# Designing a minibinder for FliS

The target is the flagellar secretion chaperone FliS from Verrucomicrobiae.

Target sequence: MLRSPLQSYKTISLETAPPGQLVLMLFDGAIKFLERAKLGFGIEDPVEMNETVHNNITRAQDIINELNSTLNMDQGGEVAVVLRDLYVYLDNRLFESNIRKELEGVQEVIDRLSTVQAGWSEMLELESAVA

Starting binder: SEELRRRIDEKFDQLDAVLELALDLYRRLAENGDDSEENRRARRIALRAIEQYRKIDQQLGELIREEEEEERRQ

Co-folded model of the target and the binder:
Amino acid sequence: MLRSPLQSYKTISLETAPPGQLVLMLFDGAIKFLERAKLGFGIEDPVEMNETVHNNITRAQDIINELNSTLNMDQGGEVAVVLRDLYVYLDNRLFESNIRKELEGVQEVIDRLSTVQAGWSEMLELESAVA
Amino acid sequence: SEELRRRIDEKFDQLDAVLELALDLYRRLAENGDDSEENRRARRIALRAIEQYRKIDQQLGELIREEEEEERRQ
């Protein structure tokens, strides 16, 4: 049985847990910076292109690493392991894409984050309807 | 246009500022989740930040659509 994604993050009680909407906002923010990095590949000036792609990719990596660092590995079960492995993969994929200036890697990470974000959004809607 | 691009950059700066606040609140609540007055206040601030982010995001989306329309015309 699949656990709620909210239980995969470090929480002590429901009243003090981070709001699930913060997680959605973090996914959205990471995606937005990566979309901006994609636009950077089209910049003609090589210095400006490199800086734009680098700055936006690293900002997205910061968000992904924050999400990773707060996973509840002790109590999050299989979902926490799956998410940690995903975040590690995405961070490495972005690192290589930044070095090689490869748009395909950035798009892959956008696609994967969008899928996870959609799943979180559905879980939050279901939790609201039950309450 | 250059003006439209500047406005988009400004919206990204606003969005990033709200995101930084949200990251601080997220970390605080994830590390220390006790039912203190400080944490209840942090949760309320986080909900307001989420609302502000949504407004900025909506405005950014409108500007991006305007830029896309400009490119289709030329």
């Amino acid at each position: 049985m699949l656990r709620s994604p909210l239980q995969s993050y470090k929480t002590i009680s429901l009243e003090t847990a981070p709001p699930g909407q913060l997680v959605l906002m973090l996914f959205d923010g990471a995606i937005k910076f990566l979309e901006r990095a994609k636009l950077g590949f089209g910049i003609e000036d090589p210095v400006e292109m490199n800086e734009t792609v680098h700055n936006n990719i690293t900002r997205a990596q910061d968000i992904i690493n924050e999400l990773n660092s707060t996973l509840n590995m002790d109590q999050g079960g299989e979902v926490a392991v799956v998410l940690r492995d995903l975040y590690v993969y995405l961070d490495n994929r972005l690192f290589e894409s930044n070095i090689r200036k490869e748009l395909e890697g950035v798009q892959e990470v956008i696609d994967r984050l969008s899928t996870v974000q959609a799943g979180w959004s559905e879980m939050l809607e279901l939790e609201s309807a039950v309450a | 246009s250059e003006e439209l691009r500047r406005r988009i950059d400004e919206k990204f700066d606003q969005l990033d500022a709200v995101l930084e606040l949200a990251l601080d609140l997220y970390r605080r609540l994830a590390e220390n989740g006790d039912d203190s007055e400080e944490n209840r206040r942090a949760r309320r601030i986080a909900l307001r930040a989420i609302e502000q982010y949504r407004k900025i995001d909506q405005q950014l989306g409108e500007l991006i659509r305007e830029e896309e329309e400009e490119e289709r015309r030329q």

All structures and outcomes here come from computational prediction and have not been tested experimentally.

## 1. D57Y

The binder's Asp57 forms a salt bridge with target Lys32 but lies near the like-charged Asp28. What does tyrosine do here?

The predicted effect is strongly negative. No reliable binding pose emerges, so the cause is uncertain, though the lost salt bridge and added bulk are both plausible.

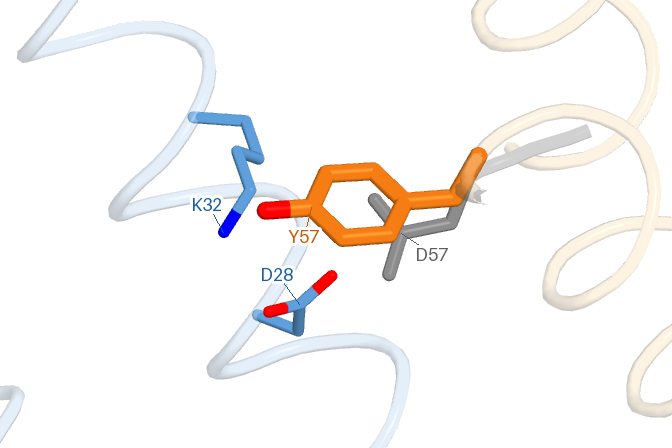
D57Y near target Asp28 and Lys32, with the old side chain gray, the new one orange and target residues blue. The close-ups each come from a single predicted structure, whose polar contacts are dashed; the description keeps to bonds found in a majority of the models.

## 2. R43M

Binder Arg43 rests against target Glu15 and Thr16, hydrogen bonding to the Glu15 backbone. How does methionine compare?

The edit is predicted to be harmless but brings no gain, so it is not kept. Met43 lies against target Pro19 instead, perhaps trading a polar contact for a comparable nonpolar one.

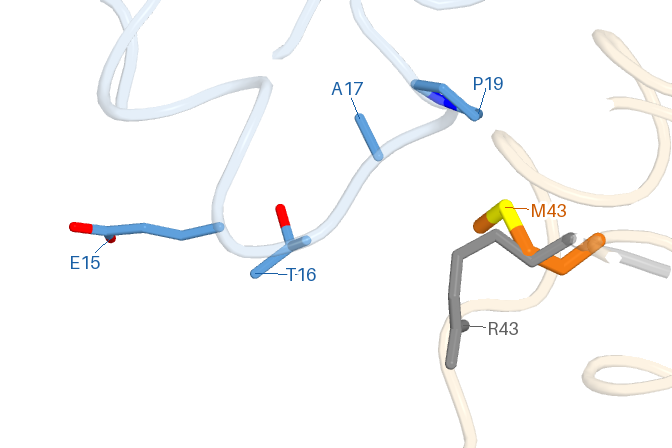
R43M with target Glu15, Thr16 and Pro19.

## 3. L19F

Leu19, on the binder's first helix, nestles among target Met25, Leu26, Gly29 and Phe33. What happens with phenylalanine?

Predicted affinity decreases sharply. Phe19 loses target Leu26, and binder Leu15 loses target Lys32. A rigid ring probably fits this hydrophobic patch less well than branched leucine.

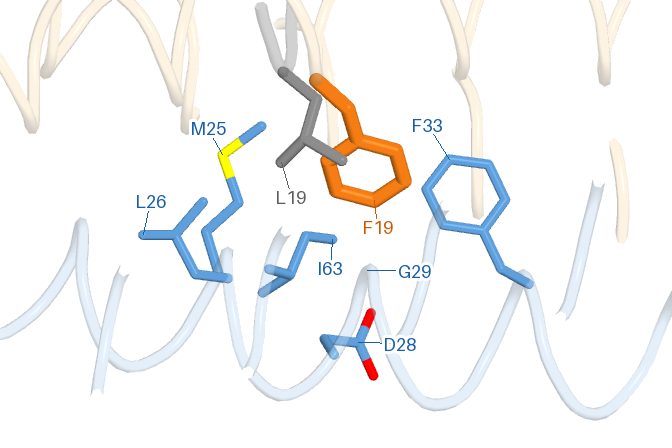
L19F among target Met25, Leu26, Gly29 and Phe33.

## 4. Y53R

Tyr53, on the binder's second helix, covers target Met25 and Asp28 and hydrogen bonds to Asp28 and the Gly29 backbone. How does arginine fare?

It is predicted to be very harmful. Arg53 keeps Met25 and forms a salt bridge with Asp28, but loses the bond to Gly29. The charge pair apparently cannot replace tyrosine's ring and hydroxyl.

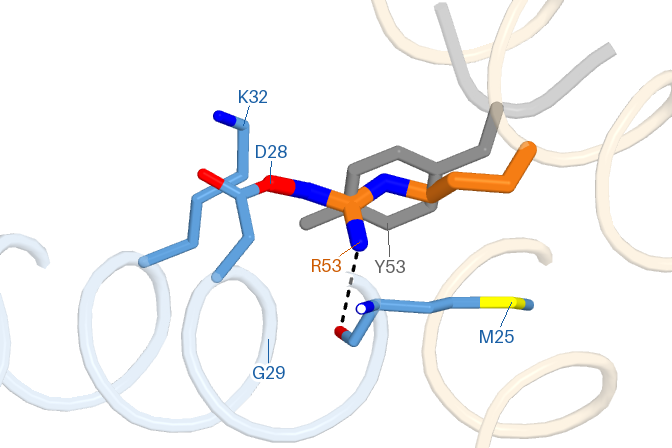
Y53R with target Met25, Asp28 and Gly29.

## 5. D16W

Binder Asp16 touches target Phe33 and forms a salt bridge with Arg59. What follows from putting tryptophan there?

Predicted affinity increases, and this design becomes the running best. Trp16 contacts Phe33, Arg59 and Ile63, likely burying more nonpolar surface. Binder Asp13 now pairs with target Arg59, while binder Glu20 no longer does.

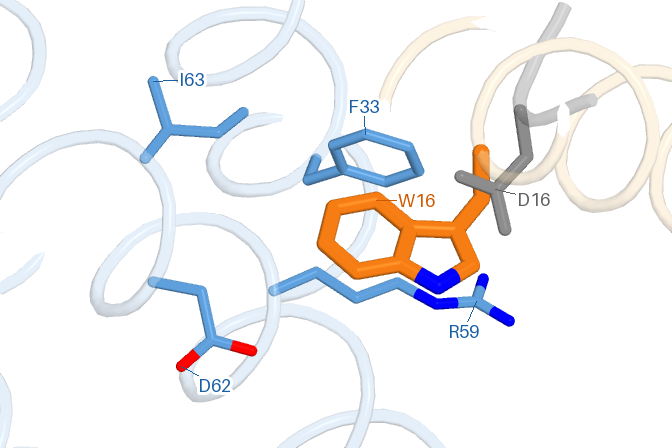
D16W with target Phe33, Arg59 and Ile63.

## 6. A22E

Binder Ala22 only grazes target Leu22, Met25 and Leu26. What is the effect of glutamate?

The predicted effect is negative. Glu22 presses against target Leu22 and Met25, while binder Leu19 loses Met25 and Leu26. The larger side chain probably disturbs its neighbor's packing and brings charge into nonpolar surroundings.

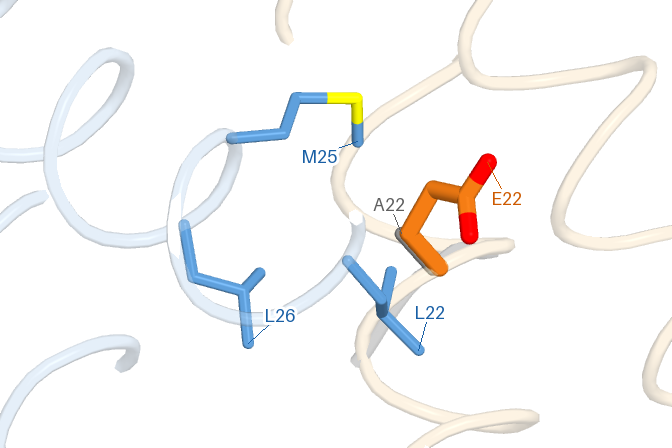
A22E beside target Leu22, Met25 and Leu26.

## 7. W16L

Trp16 of the running best spans target Phe33, Arg59 and Ile63. How does leucine compare?

The edit is predicted to be harmful, so tryptophan stays. Leu16 keeps Phe33 and Arg59 but misses Ile63, and binder Asp13 loses its salt bridge. Hydrophobicity alone seems insufficient without the reach.

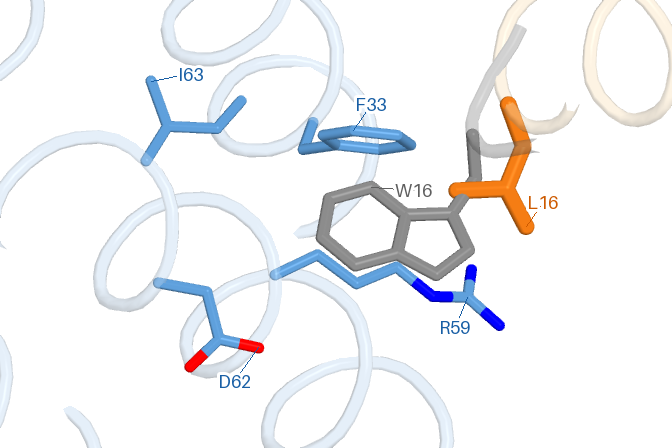
W16L with target Phe33, Arg59 and Ile63.

## 8. L29A

In the running best, binder Leu29 has no consistent target contact. What does trimming it to alanine do?

Predicted affinity decreases. Ala29 just brushes target Thr11, and binder Arg27 no longer lies against target Glu66. These contacts do not readily explain the result.

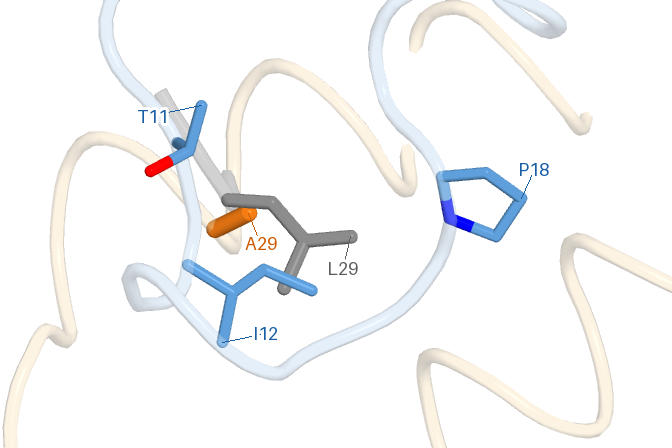
L29A near target Thr11, Ile12 and Pro18.

## 9. Y26N

Binder Tyr26 lies against target Leu22, Val23, Leu26 and Thr70. What happens with asparagine?

The edit is predicted to be helpful and joins D16W in the running best. Asn26 still touches target Leu26 and hydrogen bonds to Thr11, Glu66 and Thr70. Binder Leu29 now meets Thr11, and binder Arg27 gains a backbone hydrogen bond with Glu66. A compact amide, able to both donate and accept hydrogen bonds, seems to suit this polar edge.

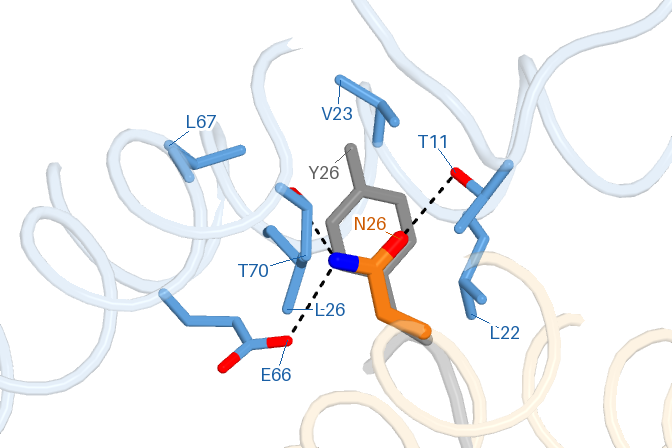
Y26N with target Thr11, Leu26, Glu66 and Thr70.

## 10. L29F

Binder Leu29 now rests on target Thr11. How does phenylalanine fare?

Predicted affinity is about unchanged, and leucine stays. Phe29 reaches target Pro19 and Leu22, while binder Asn26 loses its bonds to Thr11 and Glu66. The gains and losses may cancel.

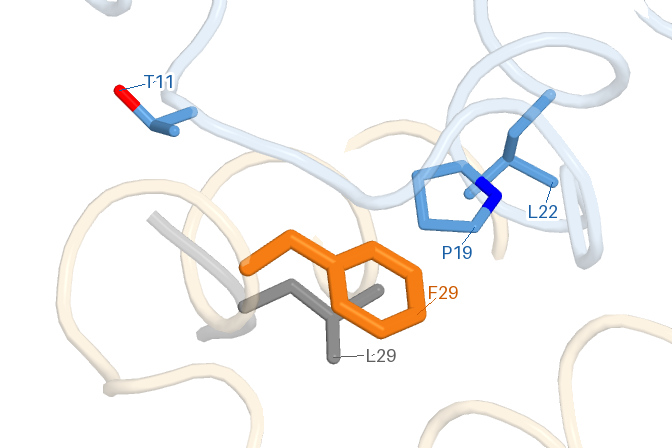
L29F with target Thr11, Pro19 and Leu22.

## 11. A22W

Binder Ala22 sits just within reach of target Leu22, Met25 and Leu26. What does tryptophan do here?

The predicted effect is strongly negative. Trp22 contacts these residues, but the binder shifts: its Leu19 loses target Leu26 and Gly29, and its Leu23 loses Ile63. Together with A22E, this suggests there is little room for a large side chain, charged or not.

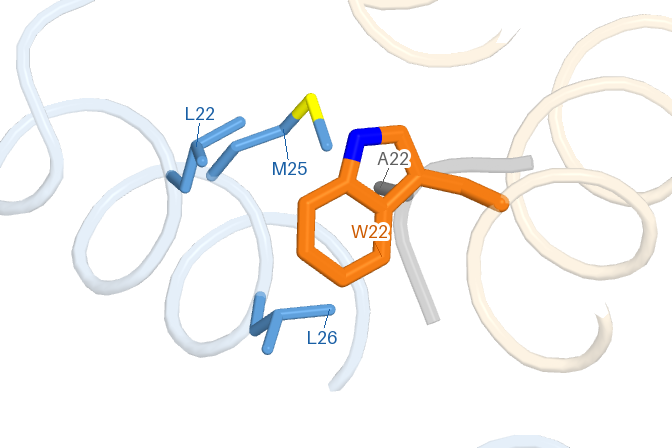
A22W beside target Leu22, Met25 and Leu26.

## 12. A49N

Ala49, on the binder's second helix, makes only glancing contact with target Met25. What changes with asparagine?

The predicted effect is neutral, and the edit is not kept. Asn49 merely skims target Leu22 and Met25, suggesting a peripheral position. Binder Asn26 loses its bonds to Thr11 and Glu66 here too, so those may not be essential.

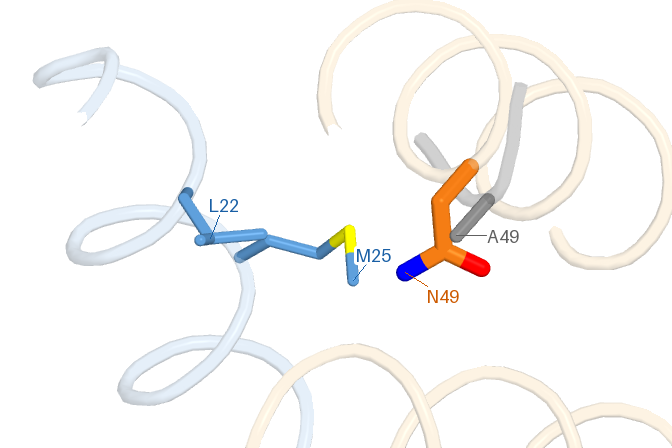
A49N near target Leu22 and Met25.

## 13. W16M

Binder Trp16 covers target Phe33, Arg59 and Ile63. How does flexible methionine compare?

Predicted affinity decreases steeply. Met16 retains only Phe33, and binder Asn26 loses its bonds to Thr11 and Glu66. A slender chain probably cannot cover the surface that the broad indole ring does.

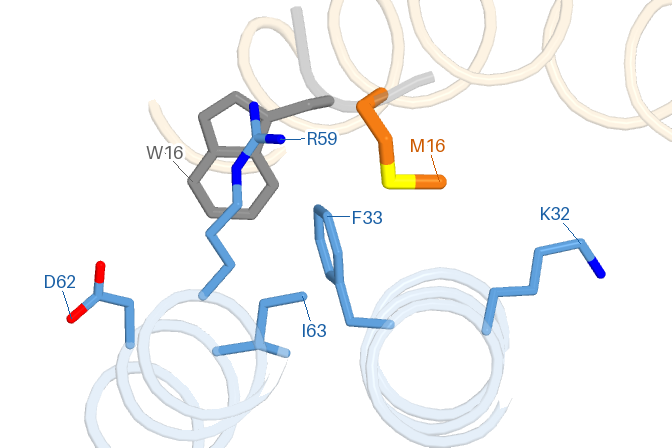
W16M with target Phe33, Arg59 and Ile63.

## 14. W16Y

What if tyrosine, another aromatic, replaces binder Trp16 against target Phe33, Arg59 and Ile63?

It is predicted to be harmful, though less so than methionine. Tyr16 keeps Phe33 and Arg59 and adds a hydrogen bond to target Asp62, but misses Ile63. Only tryptophan reaches Ile63 among the residues tried here, which may explain its advantage.

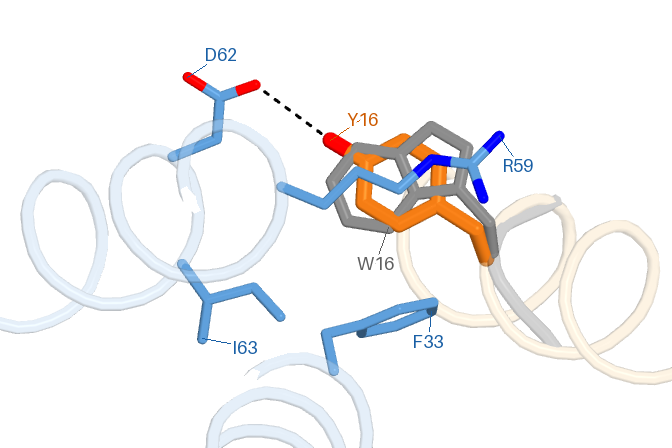
W16Y with target Phe33, Arg59, Asp62 and Ile63.

## 15. Y53R

Binder Tyr53 still lies on target Met25 and bonds to Asp28 and the Gly29 backbone. How does arginine fare with Trp16 and Asn26 in place?

Again the predicted effect is strongly negative. Arg53 touches Met25 and pairs with Asp28, but loses the Gly29 bond and sits near the positive target Lys32. Repulsion may contribute, but the loss of tyrosine's fit is the likelier cause, being common to both designs.

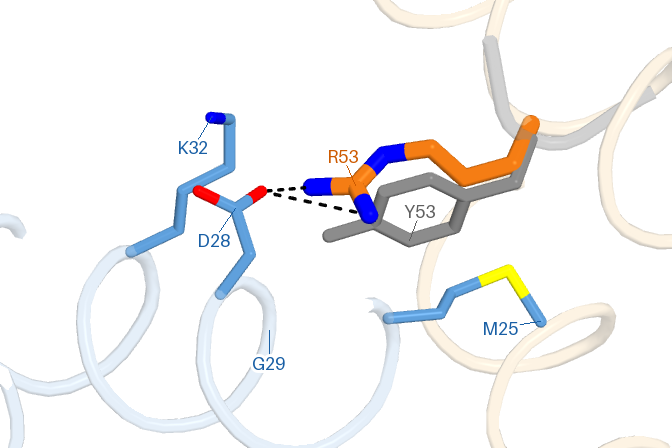
Y53R with target Met25, Asp28, Gly29 and Lys32.

## 16. L47M

Binder Leu47 leans on target Pro18. What does methionine do?

The edit is predicted to be harmless, with no gain, so leucine stays. Met47 makes no lasting target contact, suggesting that the contact with Pro18 contributes little.

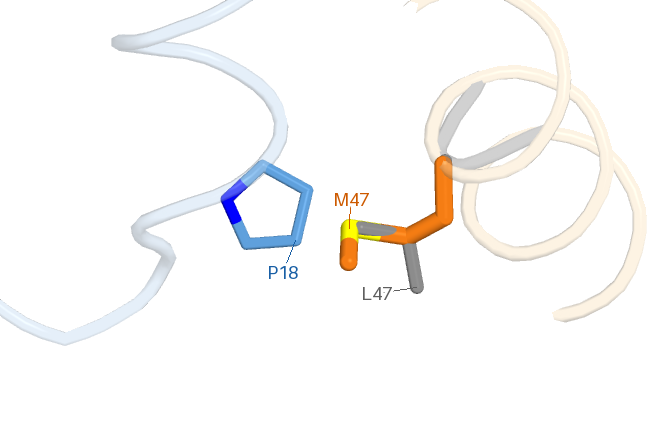
L47M near target Pro18.

## What the target wants

The best design carries D16W and Y26N. Its predicted binding is far better than that of the starting design, and its interface is modelled with confidence.

Final binder: SEELRRRIDEKFDQLWAVLELALDLNRRLAENGDDSEENRRARRIALRAIEQYRKIDQQLGELIREEEEEERRQ

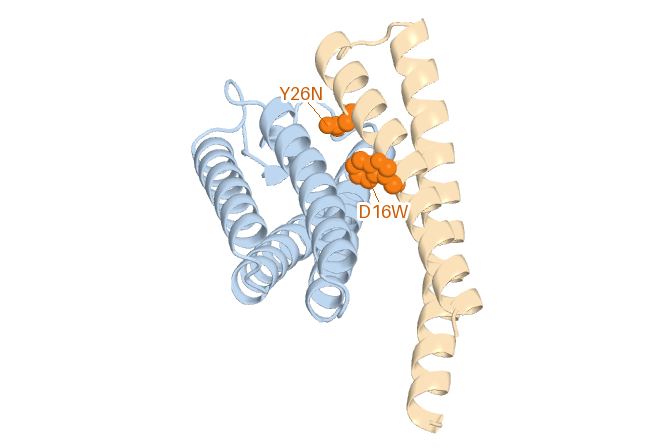
The final complex, with the target pale blue, the binder pale orange and the side chains changed by D16W and Y26N as orange spheres.

On the binder's first helix, the predictions favor a broad tryptophan at 16, spanning target Phe33, Arg59 and Ile63, and leucine at 19 on the patch around target Met25, Leu26 and Gly29. They favor a small alanine at 22 and a compact polar asparagine at 26, facing target Thr11, Glu66 and Thr70.

On the second helix, they favor tyrosine at 53, against target Met25, Asp28 and Gly29, and aspartate at 57, paired with target Lys32. Binder positions 43, 47 and 49 tolerate the edits tried, and 29 accepts leucine or phenylalanine.

The predictions argue against smaller replacements for Trp16, phenylalanine at 19, bulk at 22, alanine at 29, arginine at 53 and tyrosine at 57. A new salt bridge or hydrogen bond is not enough for a predicted gain when it comes at the cost of a well-fitting side chain.